Student: The target is a response regulator transcription factor from Eubacteriales, possibly just one domain: MKILIVEDEQLLACIHALLRRQGPQVDQIELGNTTLDLSSALLQCGAKRVRLSAKEFEVMRFLFQAGGRNCSKEAILAKAWGYDSDAVENHVEVYIGFLRKKLASIGSNVRIETIRRMGYHLEVDGDD

The starting design is a 63-residue minibinder: DDYDYMYYYLQRFEAALERGDEGTIAAVRRVVEERARDSRKWANLAAVLDSDERQARRRRAAQ

Where do they meet?

Tutor: Mainly along the target helix carrying N90 to K102 and the preceding loop, D84 to V88. From the binder's first helix, Y3, M6, Y7 and L10 surround target F98, while D1 and D4 pair with target K101. From its third helix, N44 hydrogen-bonds to target N90 and E93, V48 rests against H91 and V94, and S51 and R58 engage D86. Every structure and binding verdict here is computed, not measured.

Student: The first round makes Y7R, L10V and A56V. Is that worth synthesizing for tighter binding?

Tutor: No, it is predicted to bind worse. Binder R7 keeps target F98 but loses the tyrosine's contact with E56 and sits near the like-charged K102. The shorter V10 no longer reaches target Y95, and binder position 56 stays outside the interface. Thinner packing may be the cost, though no mutation is isolated.

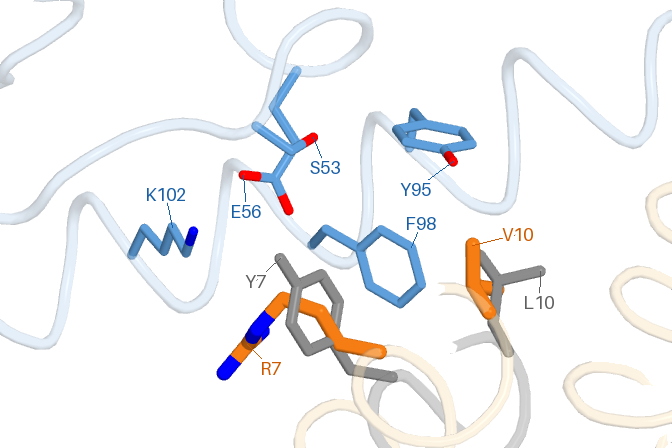
Y7R and L10V near target E56, Y95, F98 and K102, with old side chains gray, new ones orange and target residues blue. Here and below, any dashes link polar atoms that lie close in one sampled model; only those that persist from model to model count as bonds in the text.

Student: Do Y3F, D4T and D52Y improve complementarity?

Tutor: No, predicted binding worsens. Binder F3 keeps target G97 and F98 and adds K101, and Y52 trades a hydrogen bond to H91 for bonds to W81 and Y95. But neutral T4 gives up the salt bridge to K101, which may outweigh those gains.

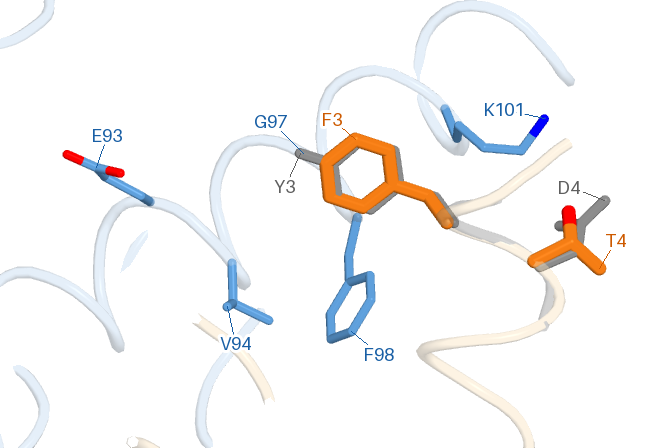
Y3F and D4T beside target G97, F98 and K101.

Student: With E14K, K41R and D52L, is the binder tighter or looser than the working design?

Tutor: Much looser, by prediction, with no reliable placement on the target. Binder E14 only grazes target Y95, and K41 has no stable partner. Leucine cannot make D52's hydrogen bond to target H91, so that loss is a plausible contributor.

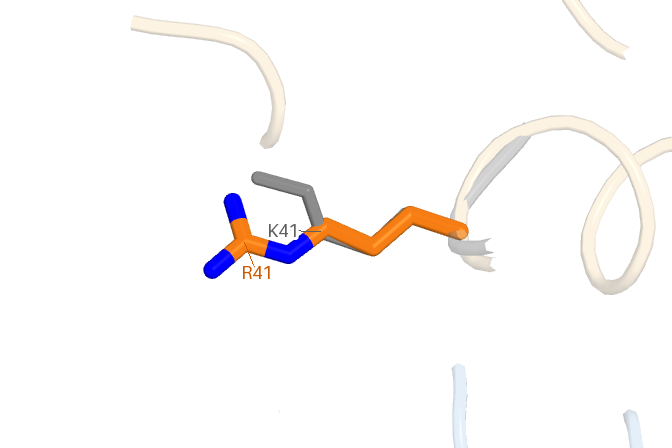
K41R laid onto the earlier design's pose, with no target residue close enough to draw.

Student: Would swapping in E18F, N44D and R54L improve our hit?

Tutor: No, it is a large predicted setback, and the binding mode becomes uncertain. Binder N44 hydrogen-bonds to target N90 and E93, and aspartate would bring a negative charge near E93. However, R54L also removes a positive charge near target D86, and E18F changes a position outside the interface, so the cause stays open.

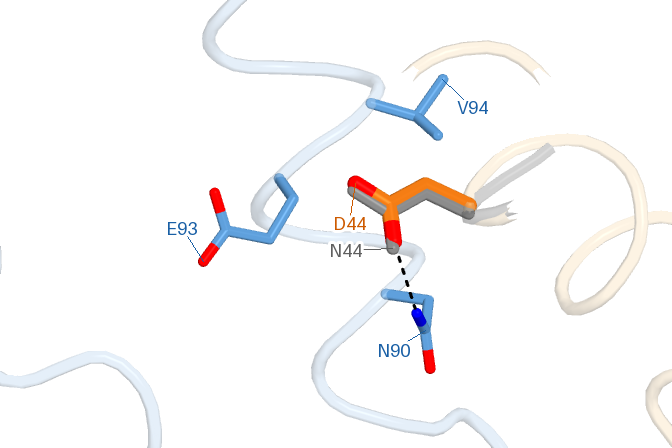
N44D beside target N90, E93 and V94.

Student: After L10F, A47K and R54E, how well does it bind?

Tutor: About as well as before, computationally, so the starting design stays. Binder F10 covers target Y95 and F98 as leucine does, and K47 touches N90 as alanine does. E54 loses only a marginal contact with D86. Both packing positions seem to have room for something larger.

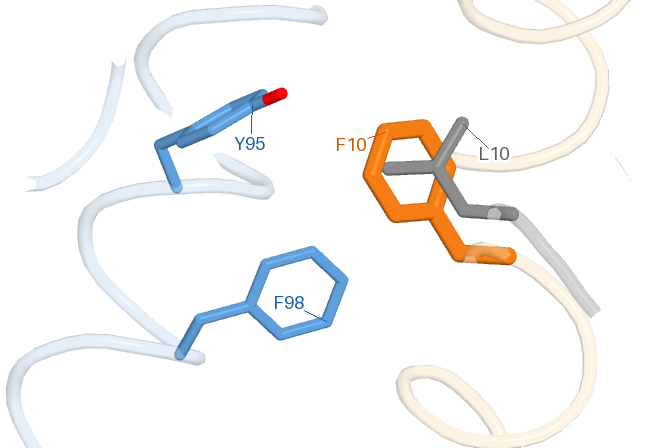
L10F against target Y95 and F98.

Student: Is the K41P, A47V and Q55K variant worth making?

Tutor: Yes, it is predicted to bind better and becomes the working design. Binder Q55 only brushes target S85 and D86, whereas K55 forms a salt bridge with D84. V47 keeps the contact with N90, and P41 skims V94. Binder R54 now also pairs with target D86. Positive charge facing this acidic loop is a likely explanation, although the mutations share the credit.

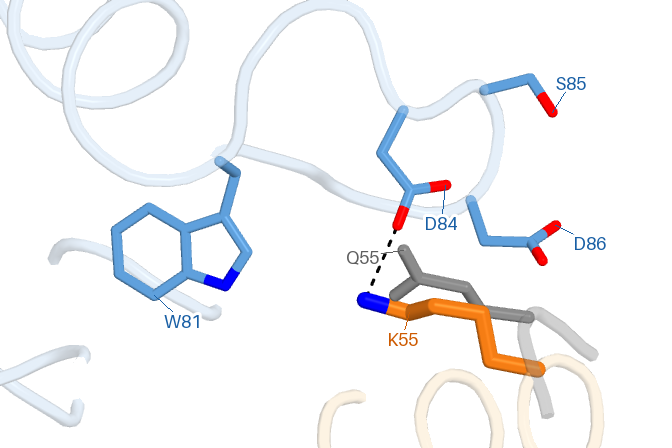
Q55K near target W81, D84, S85 and D86.

Student: Do L10E, V48T and R54N make for a better fit?

Tutor: No, predicted binding worsens sharply, leaving no trustworthy pose. Binder L10 lies against target F98 and V48 against H91 and V94, and putting charged or polar groups on such surfaces is usually costly. Asparagine also cannot replace R54's salt bridge to target D86.

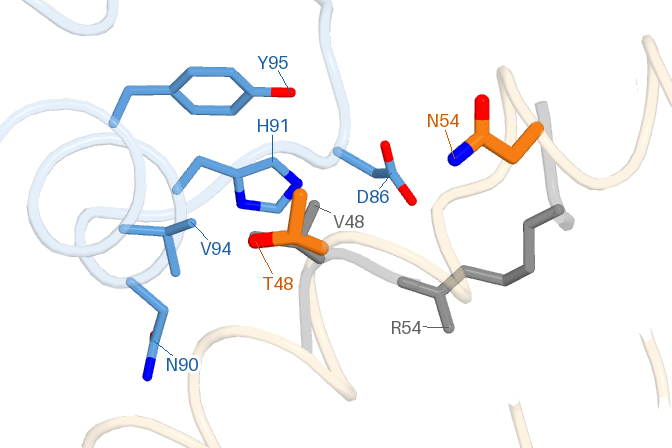
V48T and R54N near target D86, H91 and V94.

Student: Tighter or looser with D1Y, D4A, E14N and K55L?

Tutor: Far looser in the model, though it still docks. Binder Y1 and A4 forfeit the salt bridges to target K101, and L55 forfeits the one to D84. N14 loses a faint contact with Y95. Removing charge pairs at both ends of the site probably explains the drop.

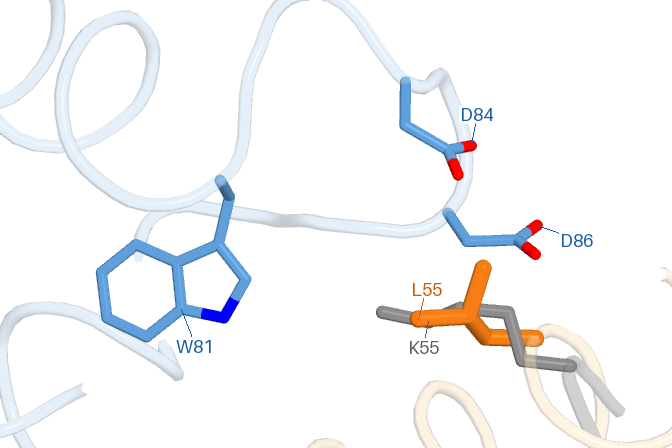
K55L near target W81, D84 and D86.

Student: Would D1F, V48Y and R58N improve on the working design?

Tutor: No, they bring a major predicted setback, with no dependable complex. Binder D1 and R58 would lose their salt bridges to target K101 and D86. Tyrosine may also be too bulky for the spot V48 fills against target H91 and V94.

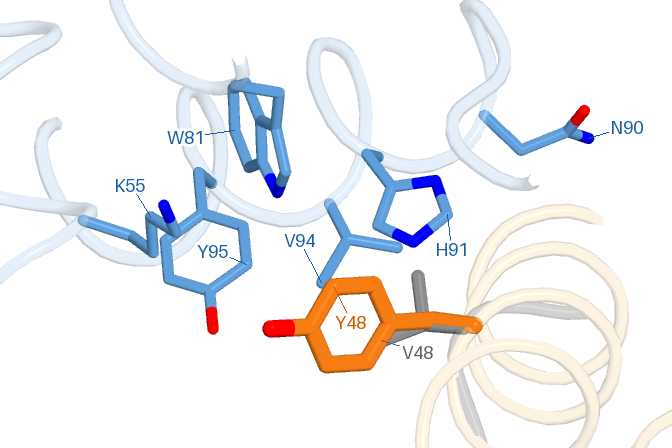
V48Y laid onto the earlier design's pose, near target W81, H91, V94 and Y95.

Student: How well does it bind after D1Y, N44V and R54K?

Tutor: Far less well, the prediction says, and its position is unresolved. Valine cannot supply binder N44's hydrogen bonds to target N90 and E93, and Y1 cannot form a salt bridge with K101. K54 keeps arginine's charge, though its shorter reach might weaken the pairing with target D86.

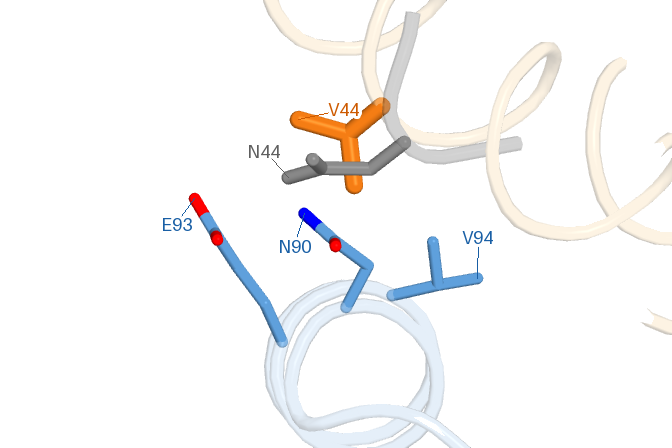
N44V beside target N90, E93 and V94.

Student: Do Y3D, N44K and L45M merit synthesis?

Tutor: No, expected binding is much worse, and no clear pose emerges. Y3D replaces a binder ring lying over target G97 and F98 with a small charged group. Lysine at 44 might seem suited to target E93, but it is long and may disrupt the bond to N90. Binder L45 has only a light contact with target V94 to lose.

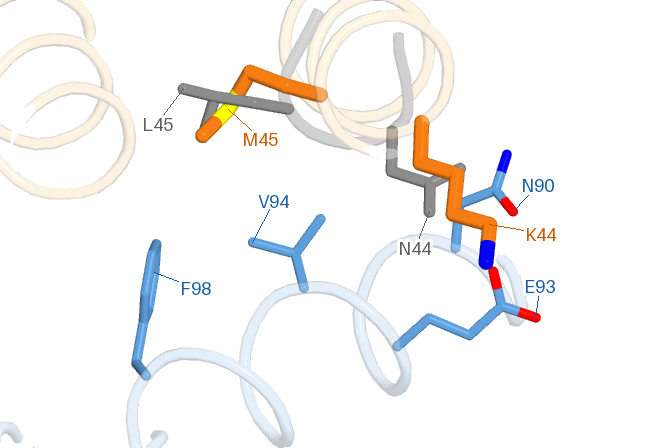
N44K and L45M near target N90, E93, V94 and F98.

Student: Do Y7R, D38G, N44D and D50E improve complementarity?

Tutor: Yes, predicted binding improves, and this becomes the working design. Like the tyrosine, binder R7 touches target F98 and K102, but it adds a salt bridge to E56 and a hydrogen bond to F98's backbone, despite K102's like charge. D44 keeps the bond to target N90 while losing the one to E93. Binder G38 and E50 make no lasting contact, but L45 now meets target V94, V48 reaches N90, and D52 regains its bond to H91.

Y7R and N44D each appear earlier in variants that fare worse, so their effects may depend on the accompanying mutations. R7 makes no salt bridge to E56 in the first round.

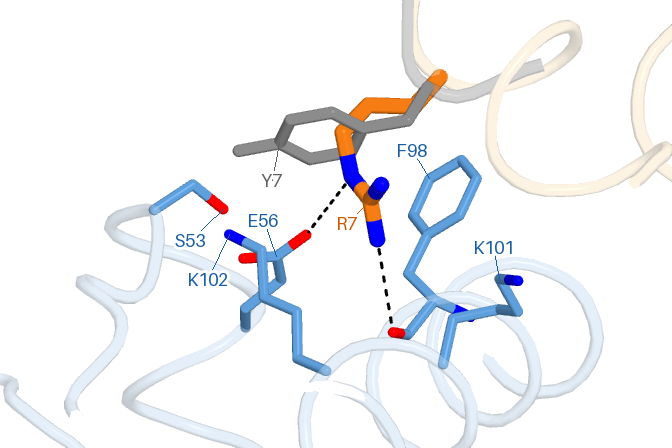
Y7R among target E56, F98, K101 and K102.

Student: Is the R7Y, V47D, R54E and K55A variant tighter or looser?

Tutor: It is predicted to be much looser. Binder Y7 hydrogen-bonds to target E56 and K102 but cannot form a salt bridge, and D47 hydrogen-bonds to N90. A55 loses the hold on target D84 and D86, E54 puts a like charge beside D86, and binder S51 loses its bond to that residue's backbone. The acidic loop's loss of partners is a likely cause. The earlier R54E variant is tolerated, but there R54 has no salt bridge to give up.

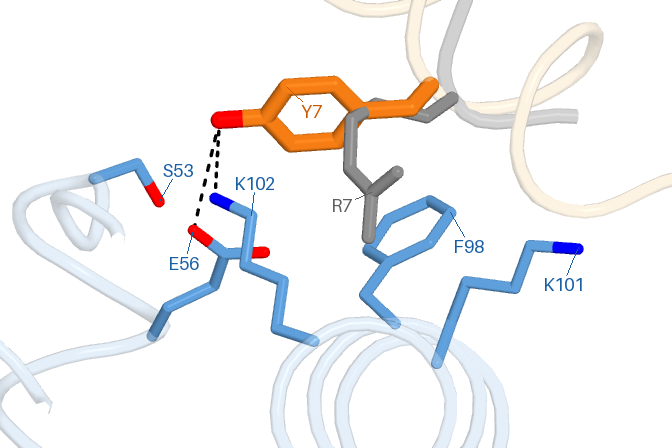
R7Y among target E56, F98, K101 and K102.

Student: Would a swap to D1S, D4N, D44E and S51L help?

Tutor: No, the predicted setback is severe, and the pose cannot be trusted. The binder loses its acids near target K101, including D4's salt bridge. E44 lengthens a negative side chain already close to target E93, and leucine lacks the hydroxyl with which S51 can bond to D86's backbone.

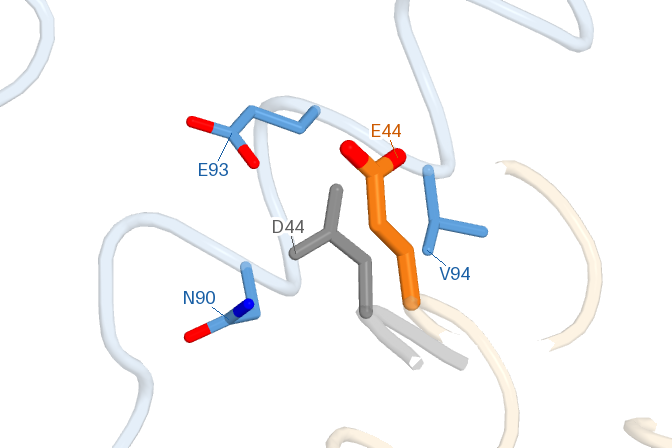
D44E beside target N90, E93 and V94.

Student: And binding after E14D, L45R and D52M?

Tutor: Much weaker, by prediction, with no settled arrangement. R45 would put a charge where binder L45 meets the hydrophobic target V94, and methionine is a poor substitute for D52 as a hydrogen-bond partner to H91. E14D alters only a glancing contact with target Y95.

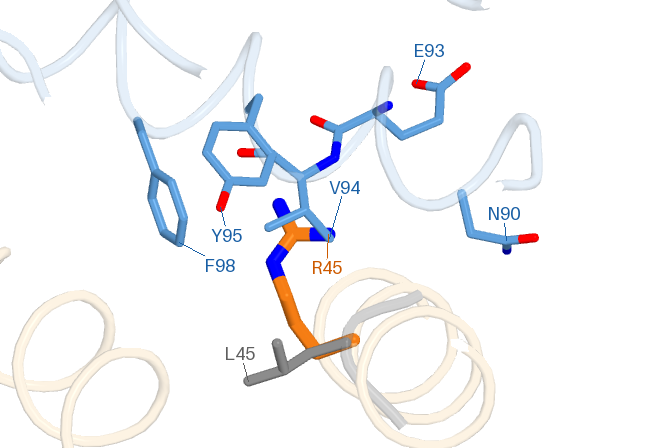
L45R laid onto the earlier design's pose, near target V94, Y95 and F98.

Student: Is E14M, L45M, S51F and Q63D a combination worth synthesizing?

Tutor: No, it is expected to bind far worse, and the model cannot place it reliably. Phenylalanine would drop binder S51's hydrogen bond to target D86 and may crowd the loop. M45 stays hydrophobic but could fit target V94 differently. Binder E14 and Q63 contribute little or no contact.

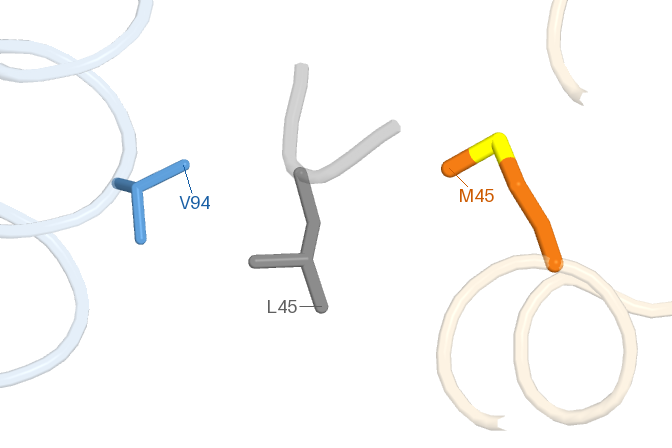
L45M laid onto the earlier design's pose, beside target V94.

Student: Does the fit improve with D1S, Y3S, V47N and K55H?

Tutor: No, computed binding falls steeply, without a credible pose. Serine is too small to cover target G97, F98 and K101 as binder Y3 does, and mostly neutral histidine is unlikely to keep K55's salt bridge to D84. D1S and V47N also alter contacts with target K101 and N90, so blame cannot be separated.

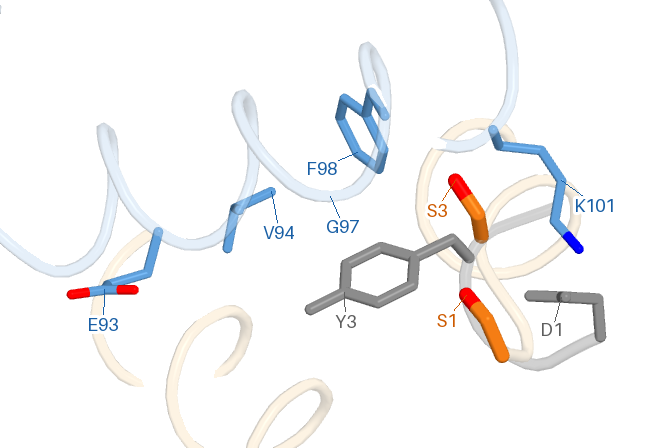
Y3S and D1S near target G97, F98 and K101.

Student: Which design comes out best overall?

Tutor: The one from round twelve, carrying Y7R, D38G, K41P, N44D, A47V, D50E and Q55K. It is predicted to bind far better than the start, with a confidently modelled interface. Its sequence is: DDYDYMRYYLQRFEAALERGDEGTIAAVRRVVEERARGSRPWADLAVVLESDERKARRRRAAQ

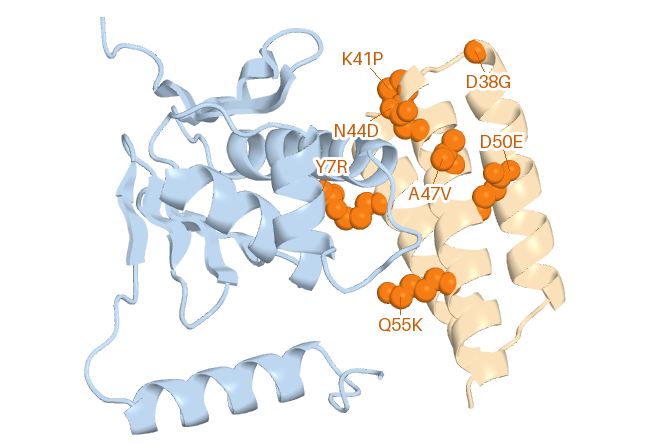
The final complex, with the target pale blue, the binder pale orange and side chains that differ from the start as orange spheres.

Student: So what does this target want from a binder?

Tutor: The predictions favor a hydrophobic core flanked by matched charges, though every round changes several residues, so individual roles are inferred. Target F98 and Y95 suit an aromatic at binder position 3 and sizeable nonpolar residues at 6 and 10. Target V94 and H91 are covered by leucine at 45 and compact valine at 48, with valine at 47 against N90.

At one end, the predictions favor an acid at binder position 4 for target K101, and arginine at 7 when it can reach E56. At the other, they favor positive residues at 54, 55 and 58 for target D84 and D86. Between them belong short polar side chains: aspartate or asparagine at 44 for target N90, serine at 51 for D86's backbone, and aspartate at 52 for H91.

They argue against shrinking or charging the core residues, adding bulk at binder positions 44, 48, 51 or 52, and removing the salt bridges at either end.